Redesigning a minibinder against an Acidiplasma HxlR-type protein

The binder covered a surface made of helices, neighboring strands and loops, where hydrophobic side chains lay among polar groups and several lysines. That surface belongs to an HTH hxlR-type domain-containing protein from Acidiplasma, and the sequence used may represent just one domain.

Target sequence: MESDKRFQELINQINGKWDLIIVNMLKTGEFHFNELLKNINGITPKALSDSLKKLLAHGIIQKDIKNINPVNIVYKLTEKGNALINPINSLVNWQIQCDKKR

Starting 90-residue minibinder: DDDDEDLEKRMKKAIKRFKEKSEELEELIKEIYKKIKKKSKEEFIDVTDLFYDVKEYVKEEKDEVSAKQYEDFVEFFEDLIEDLEELLKN

Here is the predicted structure of the unmutated complex.
Amino acid sequence: MESDKRFQELINQINGKWDLIIVNMLKTGEFHFNELLKNINGITPKALSDSLKKLLAHGIIQKDIKNINPVNIVYKLTEKGNALINPINSLVNWQIQCDKKR
Amino acid sequence: DDDDEDLEKRMKKAIKRFKEKSEELEELIKEIYKKIKKKSKEEFIDVTDLFYDVKEYVKEEKDEVSAKQYEDFVEFFEDLIEDLEELLKN
Repeated sequence: MESDKRFQELINQINGKWDLIIVNMLKTGEFHFNELLKNINGITPKALSDSLKKLLAHGIIQKDIKNINPVNIVYKLTEKGNALINPINSLVNWQIQCDKKR
Repeated sequence: DDDDEDLEKRMKKAIKRFKEKSEELEELIKEIYKKIKKKSKEEFIDVTDLFYDVKEYVKEEKDEVSAKQYEDFVEFFEDLIEDLEELLKN
């Protein structure tokens, strides 16, 4: 029951189609919005904006305002967001192991 | 030929709508910049960054931008315009 509640809390933060894709992309550094738009195949600017807002609200990513004139904002992982990379890798490893044959 | 002509018409219409919404949004940004209150400044900065990032994407991708993408960008700019108009009400 407590573990089920904690799982629901986890899912509420990262259950969007693009949420973990964005987190995984940001593991290599900081990105501008247009760079995320370019590197995530099939994402619309609305879907990207919505996912970024959600990840910001949950403290998984942060924005860094490099300059105001002209406006220059990048997105990067927080410590909380960086902690998600190993779980993501474990999920990828699970997928790989399930695809292996003798 | 007819399929090529239909695609060309869709592309021209999408580009025209993109240019029209881009101009509308740019004028609204200029107007708000003159009037913005401290409380609303972060939202204005966010919308401005999103607008110019999409414009930069279109400039960099040039002929690689599809009609569907232009249509998606127009819809997104319409949302940004609504966000800025809400800032003006406050």

All structures and effects described here were predicted by a structural model, and although plausible, they have not been verified by experiment.

At the start, the binder's second helix supplied most of the interface. Its E42 and D46 paired with target K63, while I45, T48 and D49 gathered around target V71. Farther along, binder L50 and D53 covered target F33, and binder Y57 and E61 reached target K38. The third helix added D72, F73, F76 and D79 around target P45 and K46. In each round, a script made substitutions in the best design so far, and these were kept only if the prediction improved.

The first round combined T48V and D79N, which were predicted to impair binding. Binder T48 had rested against target V71, and binder D79 had formed a salt bridge with target K46. Valine removed a hydroxyl and asparagine a charge, but the variant could not be placed reliably on the target, so the cause remained uncertain.

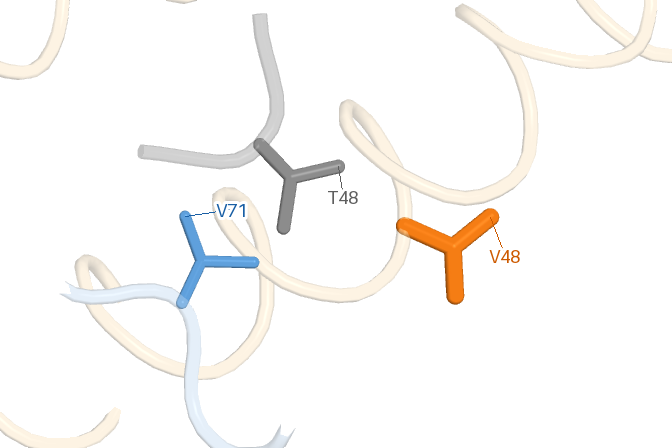
T48V near target V71, with the variant laid onto the earlier pose, the old side chain in gray, the new one in orange and the target residue in blue. The close-ups each come from a single predicted structure, whose polar contacts are dashed; a bond that most other predictions lack is treated as absent in the text.

Next came L50I, E61W and D79E, together predicted to impair binding. No dependable complex emerged. Tryptophan could not preserve the salt bridge from binder E61 to target K38, and isoleucine may have fitted target F33 less well than leucine, but none of the three effects was isolated.

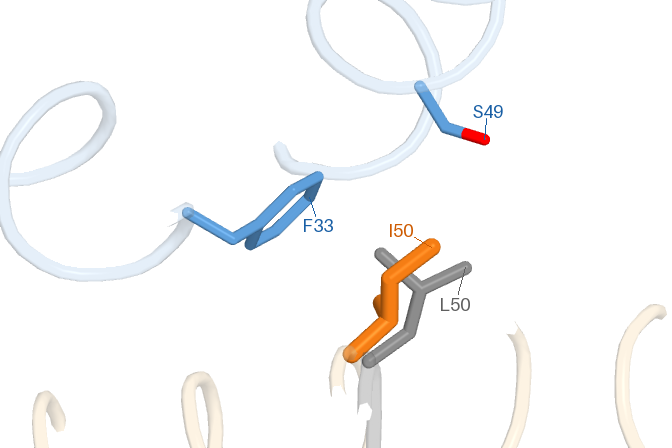
L50I beside target F33 and S49.

V54R, in round three, was predicted to impair binding severely. The binder's valine had only grazed target F33 and P45. The variant had no trustworthy placement, and a long, charged arginine was probably hard to accommodate beside those nonpolar rings.

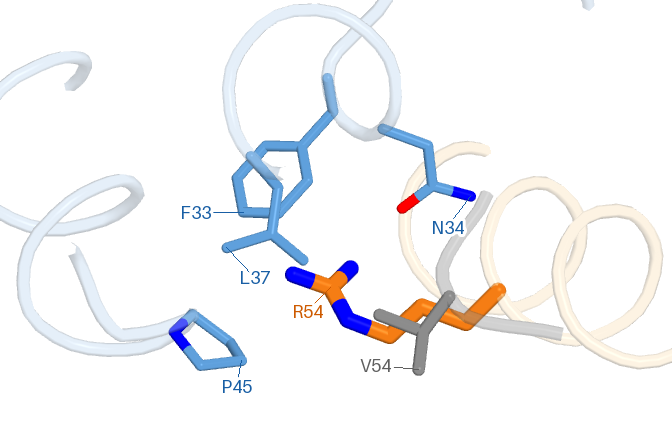
V54R among target F33, N34, L37 and P45.

Round four paired V54A with F76L, and the prediction was impaired binding. Binder F76 had spread its ring across target F33, P45, K46 and S49. Shrinking both side chains may have left this patch poorly covered, although the model settled on no clear arrangement.

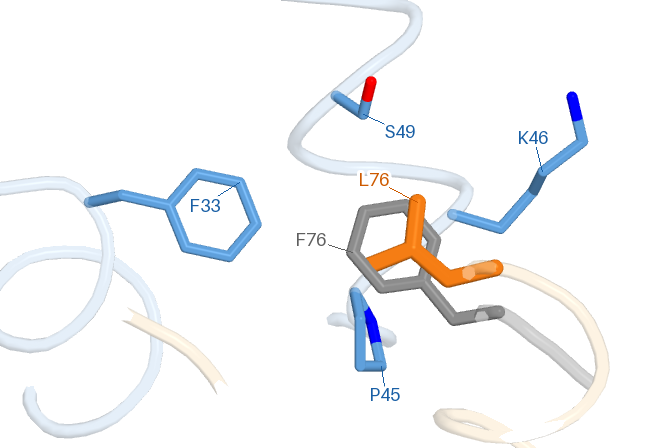
F76L with target F33, P45, K46 and S49.

I45E alone was predicted to impair binding in round five. The binder's isoleucine had made a hydrophobic contact with target V71, for which a carboxylate was presumably a poor replacement. Where the glutamate lay could not be established.

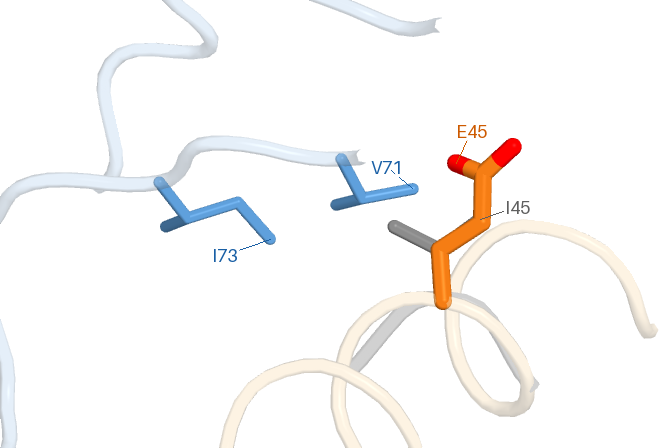
I45E near target V71 and I73.

With D49E, Y57F and F76Q, round six was predicted to impair binding greatly. Binder D49 had hydrogen-bonded to the backbone of target I73, binder Y57 had lain against target L37 and K38, and binder F76 had covered the patch around target P45. With all three regions altered and no reliable complex, the loss could not be assigned to any one.

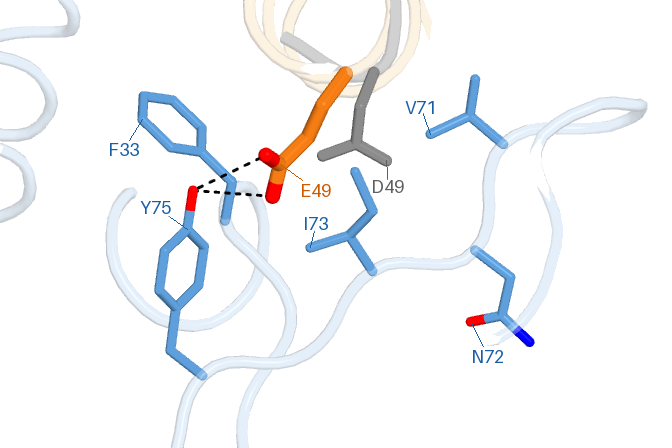
D49E with target F33, V71, N72, I73 and Y75.

Round seven tried L50F, which was predicted to impair binding sharply. The binder's leucine had sat against target F33. Two aromatic rings can pair well, but the broad, rigid newcomer may have lacked room here, and the model found no convincing way to dock the variant.

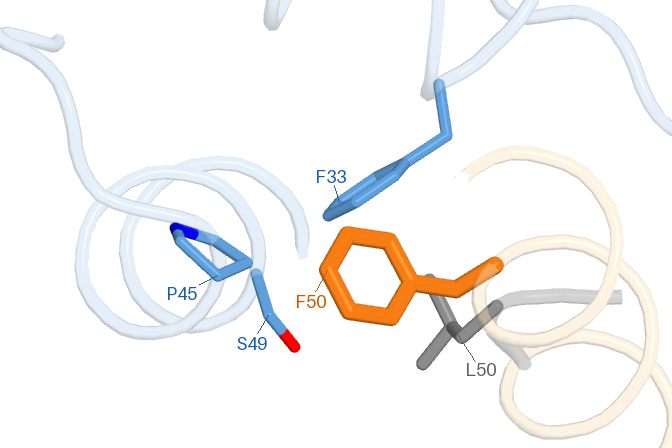
L50F laid onto the earlier pose, beside target F33, P45 and S49.

In round eight, L50E and D53G together were predicted to improve binding. Binder E50 kept the contact with target F33 and added a hydrogen bond to target S49, a combination suited to glutamate's nonpolar stem and polar tip. Glycine gave up the aspartate's hydrogen bond to the backbone of target F33 and only brushed that residue and its neighbor N34.

The surroundings shifted too. Binder V54 settled against target P45, binder E56 met target N34, and binder E60 paired with target K38. Meanwhile, binder D49 lost its hydrogen bond to target I73, and binder F73 left target L37. Either substitution could have driven this rearrangement, and both were carried forward.

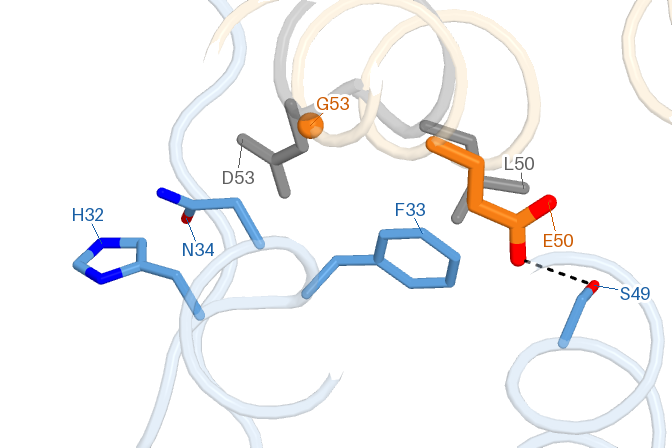
D53G and L50E with target H32, F33, N34 and S49.

D49N followed in round nine and was predicted to improve binding further. Like the aspartate, the asparagine lay against target V71 and I73, but it also hydrogen-bonded to target Y75. A neutral amide probably suited this hydrophobic neighborhood better than a charge. The substitution was kept, even though binder I45 drew away from target V71 and I73 and binder E60 lost its salt bridge.

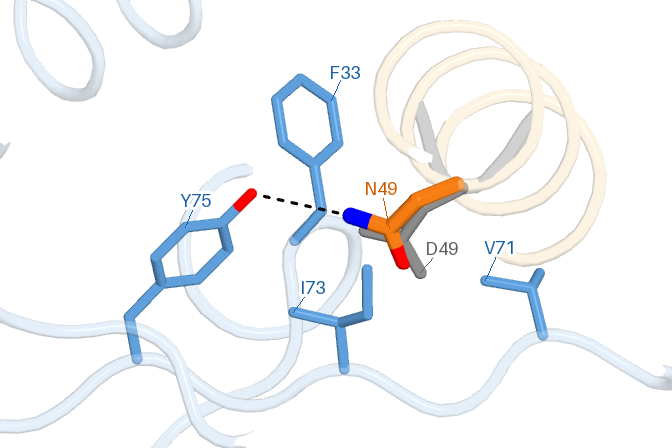
D49N among target F33, V71, I73 and Y75.

Round ten brought E42N, Y57I and F76Y, a set predicted to impair binding relative to the best design so far. Binder N42 lost the salt bridge to target K63. Binder Y76 gained a hydrogen bond to target S49 but no longer leaned on target F33, while binder I57 retained target L37 and K38 and added N34. The lost interactions may have outweighed the new ones.

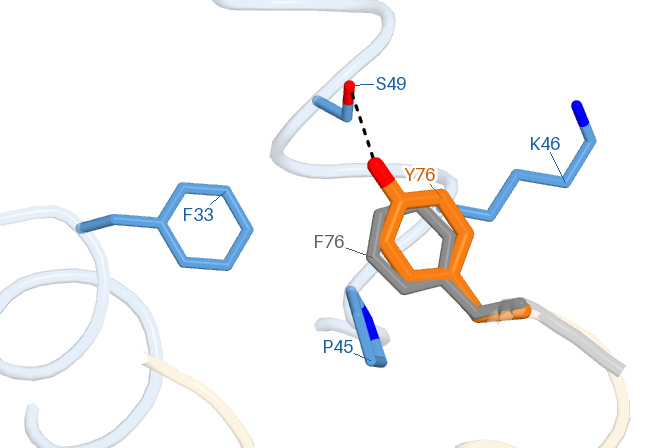
F76Y beside target F33, P45, K46 and S49.

The single substitution of round eleven, E50S, was predicted to impair binding. Serine still touched target F33, but the hydrogen bond to target S49 disappeared. This suggested that polarity alone was insufficient and that glutamate's reach mattered.

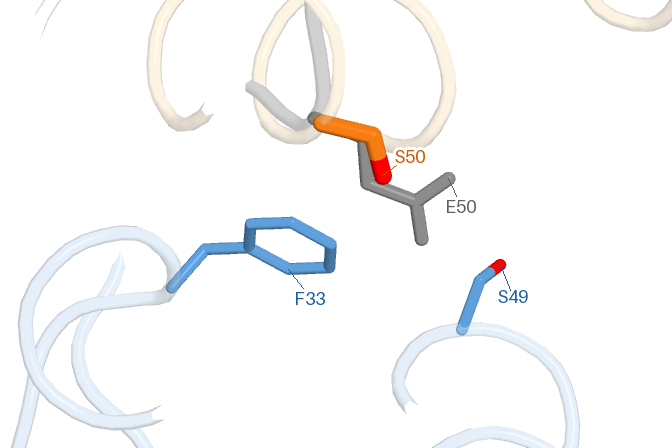
E50S with target F33 and S49.

For V54W in round twelve, the model predicted greatly impaired binding. Valine had fitted against target P45, whereas the tryptophan variant had no credible bound position. Taken with the arginine result, this pointed to a space too tight for large side chains.

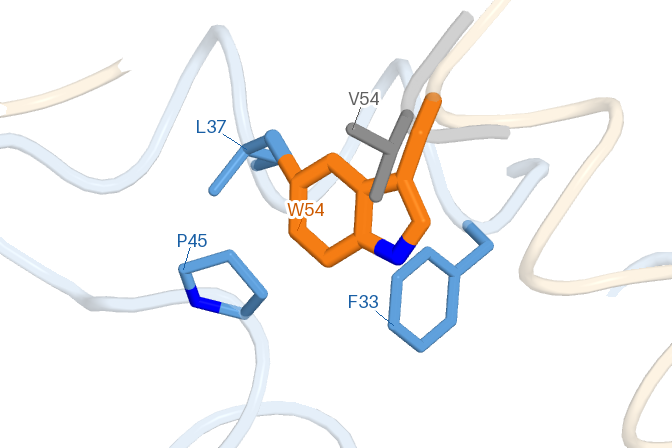
V54W near target F33, L37 and P45.

N49A and V54A, combined in round thirteen, were predicted to impair binding. Binder A49 stayed against target V71 and I73 but could not hydrogen-bond to target Y75, and binder A54 fell short of target P45. New contacts elsewhere, including binder F73 with target L37, apparently did not compensate.

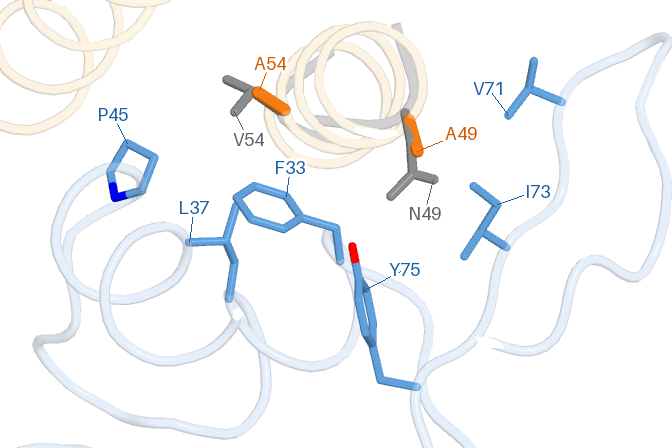
N49A and V54A with target F33, L37, P45, V71, I73 and Y75.

Round fourteen introduced D46G and E50K, and binding was predicted to be impaired. Glycine removed a salt bridge to target K63. Binder K50 preserved both the contact with target F33 and the hydrogen bond to target S49, but brought a positive charge close to target K53. Repulsion, the missing bridge or a helix loosened by glycine could each have contributed.

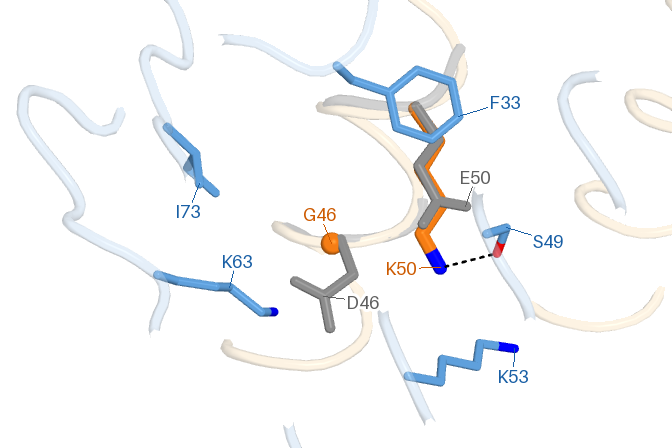
E50K and D46G with target F33, S49, K53, K63 and I73.

E50S returned alongside E56N in round fifteen, and the pair was predicted to impair binding. Binder N56 touched target N34 as glutamate had, while serine again lacked the hydrogen bond to target S49. Since E50S was unfavorable alone, little could be concluded about E56N.

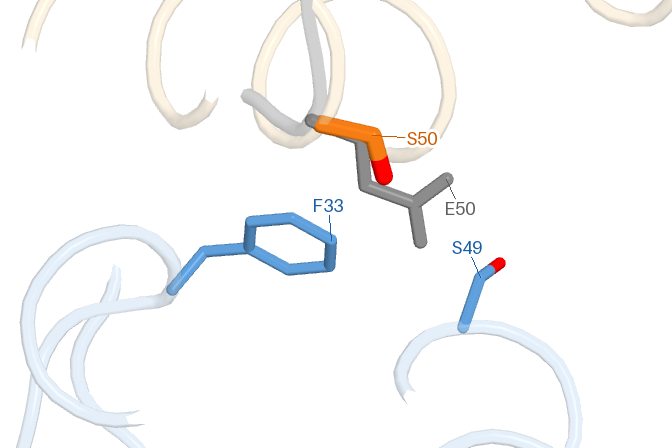
E50S beside target F33 and S49.

Round sixteen combined S40N, V58A and D79E, which were predicted to improve binding greatly. By this stage binder D79 scarcely reached target K46. Glutamate, one methylene longer, lay along that lysine and formed a salt bridge with it, and binder E61 also gained packing against target K38. Binder positions 40 and 58 had no consistent target contact before or after. D79E thus offered the most visible explanation, but indirect effects of the other two could not be excluded, and it had also been part of round two's unfavorable set. All three were carried forward.

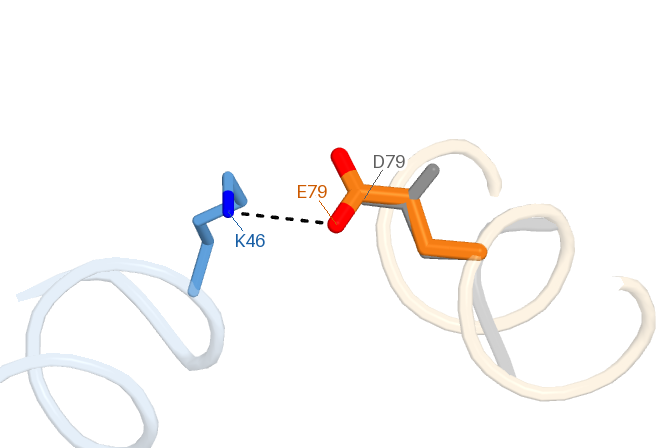
D79E next to target K46.

I45V, Y57E and E79S were predicted to impair binding in round seventeen. Binder S79 lost its hold on target K46, and binder V45 only skimmed target I68, where isoleucine had made firm contact. Binder E57 remained against target L37 and K38. The lost salt bridge was a plausible cause, though the other changes may have contributed.

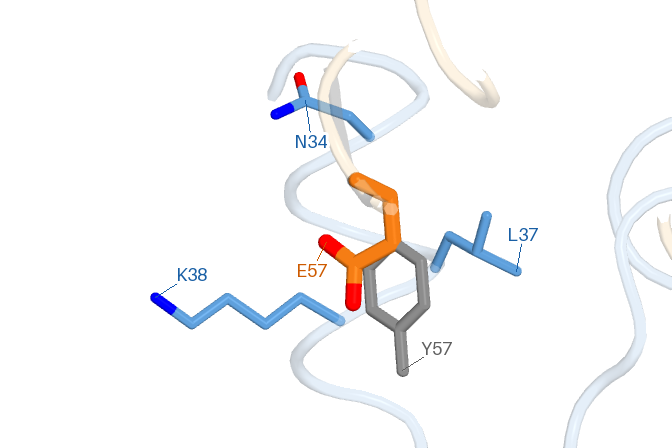
Y57E with target N34, L37 and K38.

The best design overall came from round sixteen. It carried S40N, D49N, L50E, D53G, V58A and D79E, had a confidently modelled interface, and was predicted to bind far better than the starting design.

Final sequence: DDDDEDLEKRMKKAIKRFKEKSEELEELIKEIYKKIKKKNKEEFIDVTNEFYGVKEYAKEEKDEVSAKQYEDFVEFFEELIEDLEELLKN

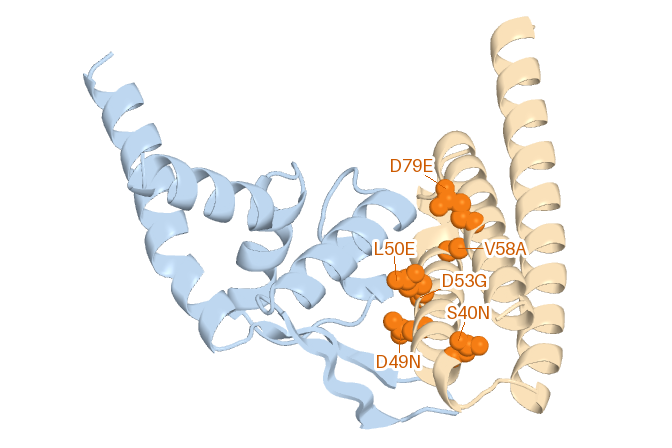
The whole final complex, with the target in pale blue, the binder in pale orange and side chains that differ from the start as orange spheres.

For this target, the predictions favored a closely fitted hydrophobic center, with binder V54, F73 and F76 around target P45, and binder Y57 against target L37 and K38. At the target's I68 and V71 loop, they favored keeping a nonpolar side chain at binder position 45, with T48 alongside. Nearby, they favored side chains that both pack and hydrogen-bond: a neutral amide at binder 49 for target Y75, and glutamate at binder 50 for target F33 and S49, which arrived together with glycine at 53. Acidic residues completed the interface, with binder E42 and D46 facing target K63, binder E61 facing target K38, and binder E79 reaching target K46.

The clearest things to avoid were large side chains at binder 54, phenylalanine or a short serine at 50, and glutamate at 45. Less certainly, because those substitutions came in groups, the predictions also disfavored replacing binder F76, shrinking binder V54, removing the acids that paired with target lysines, or putting a positive charge beside target K53.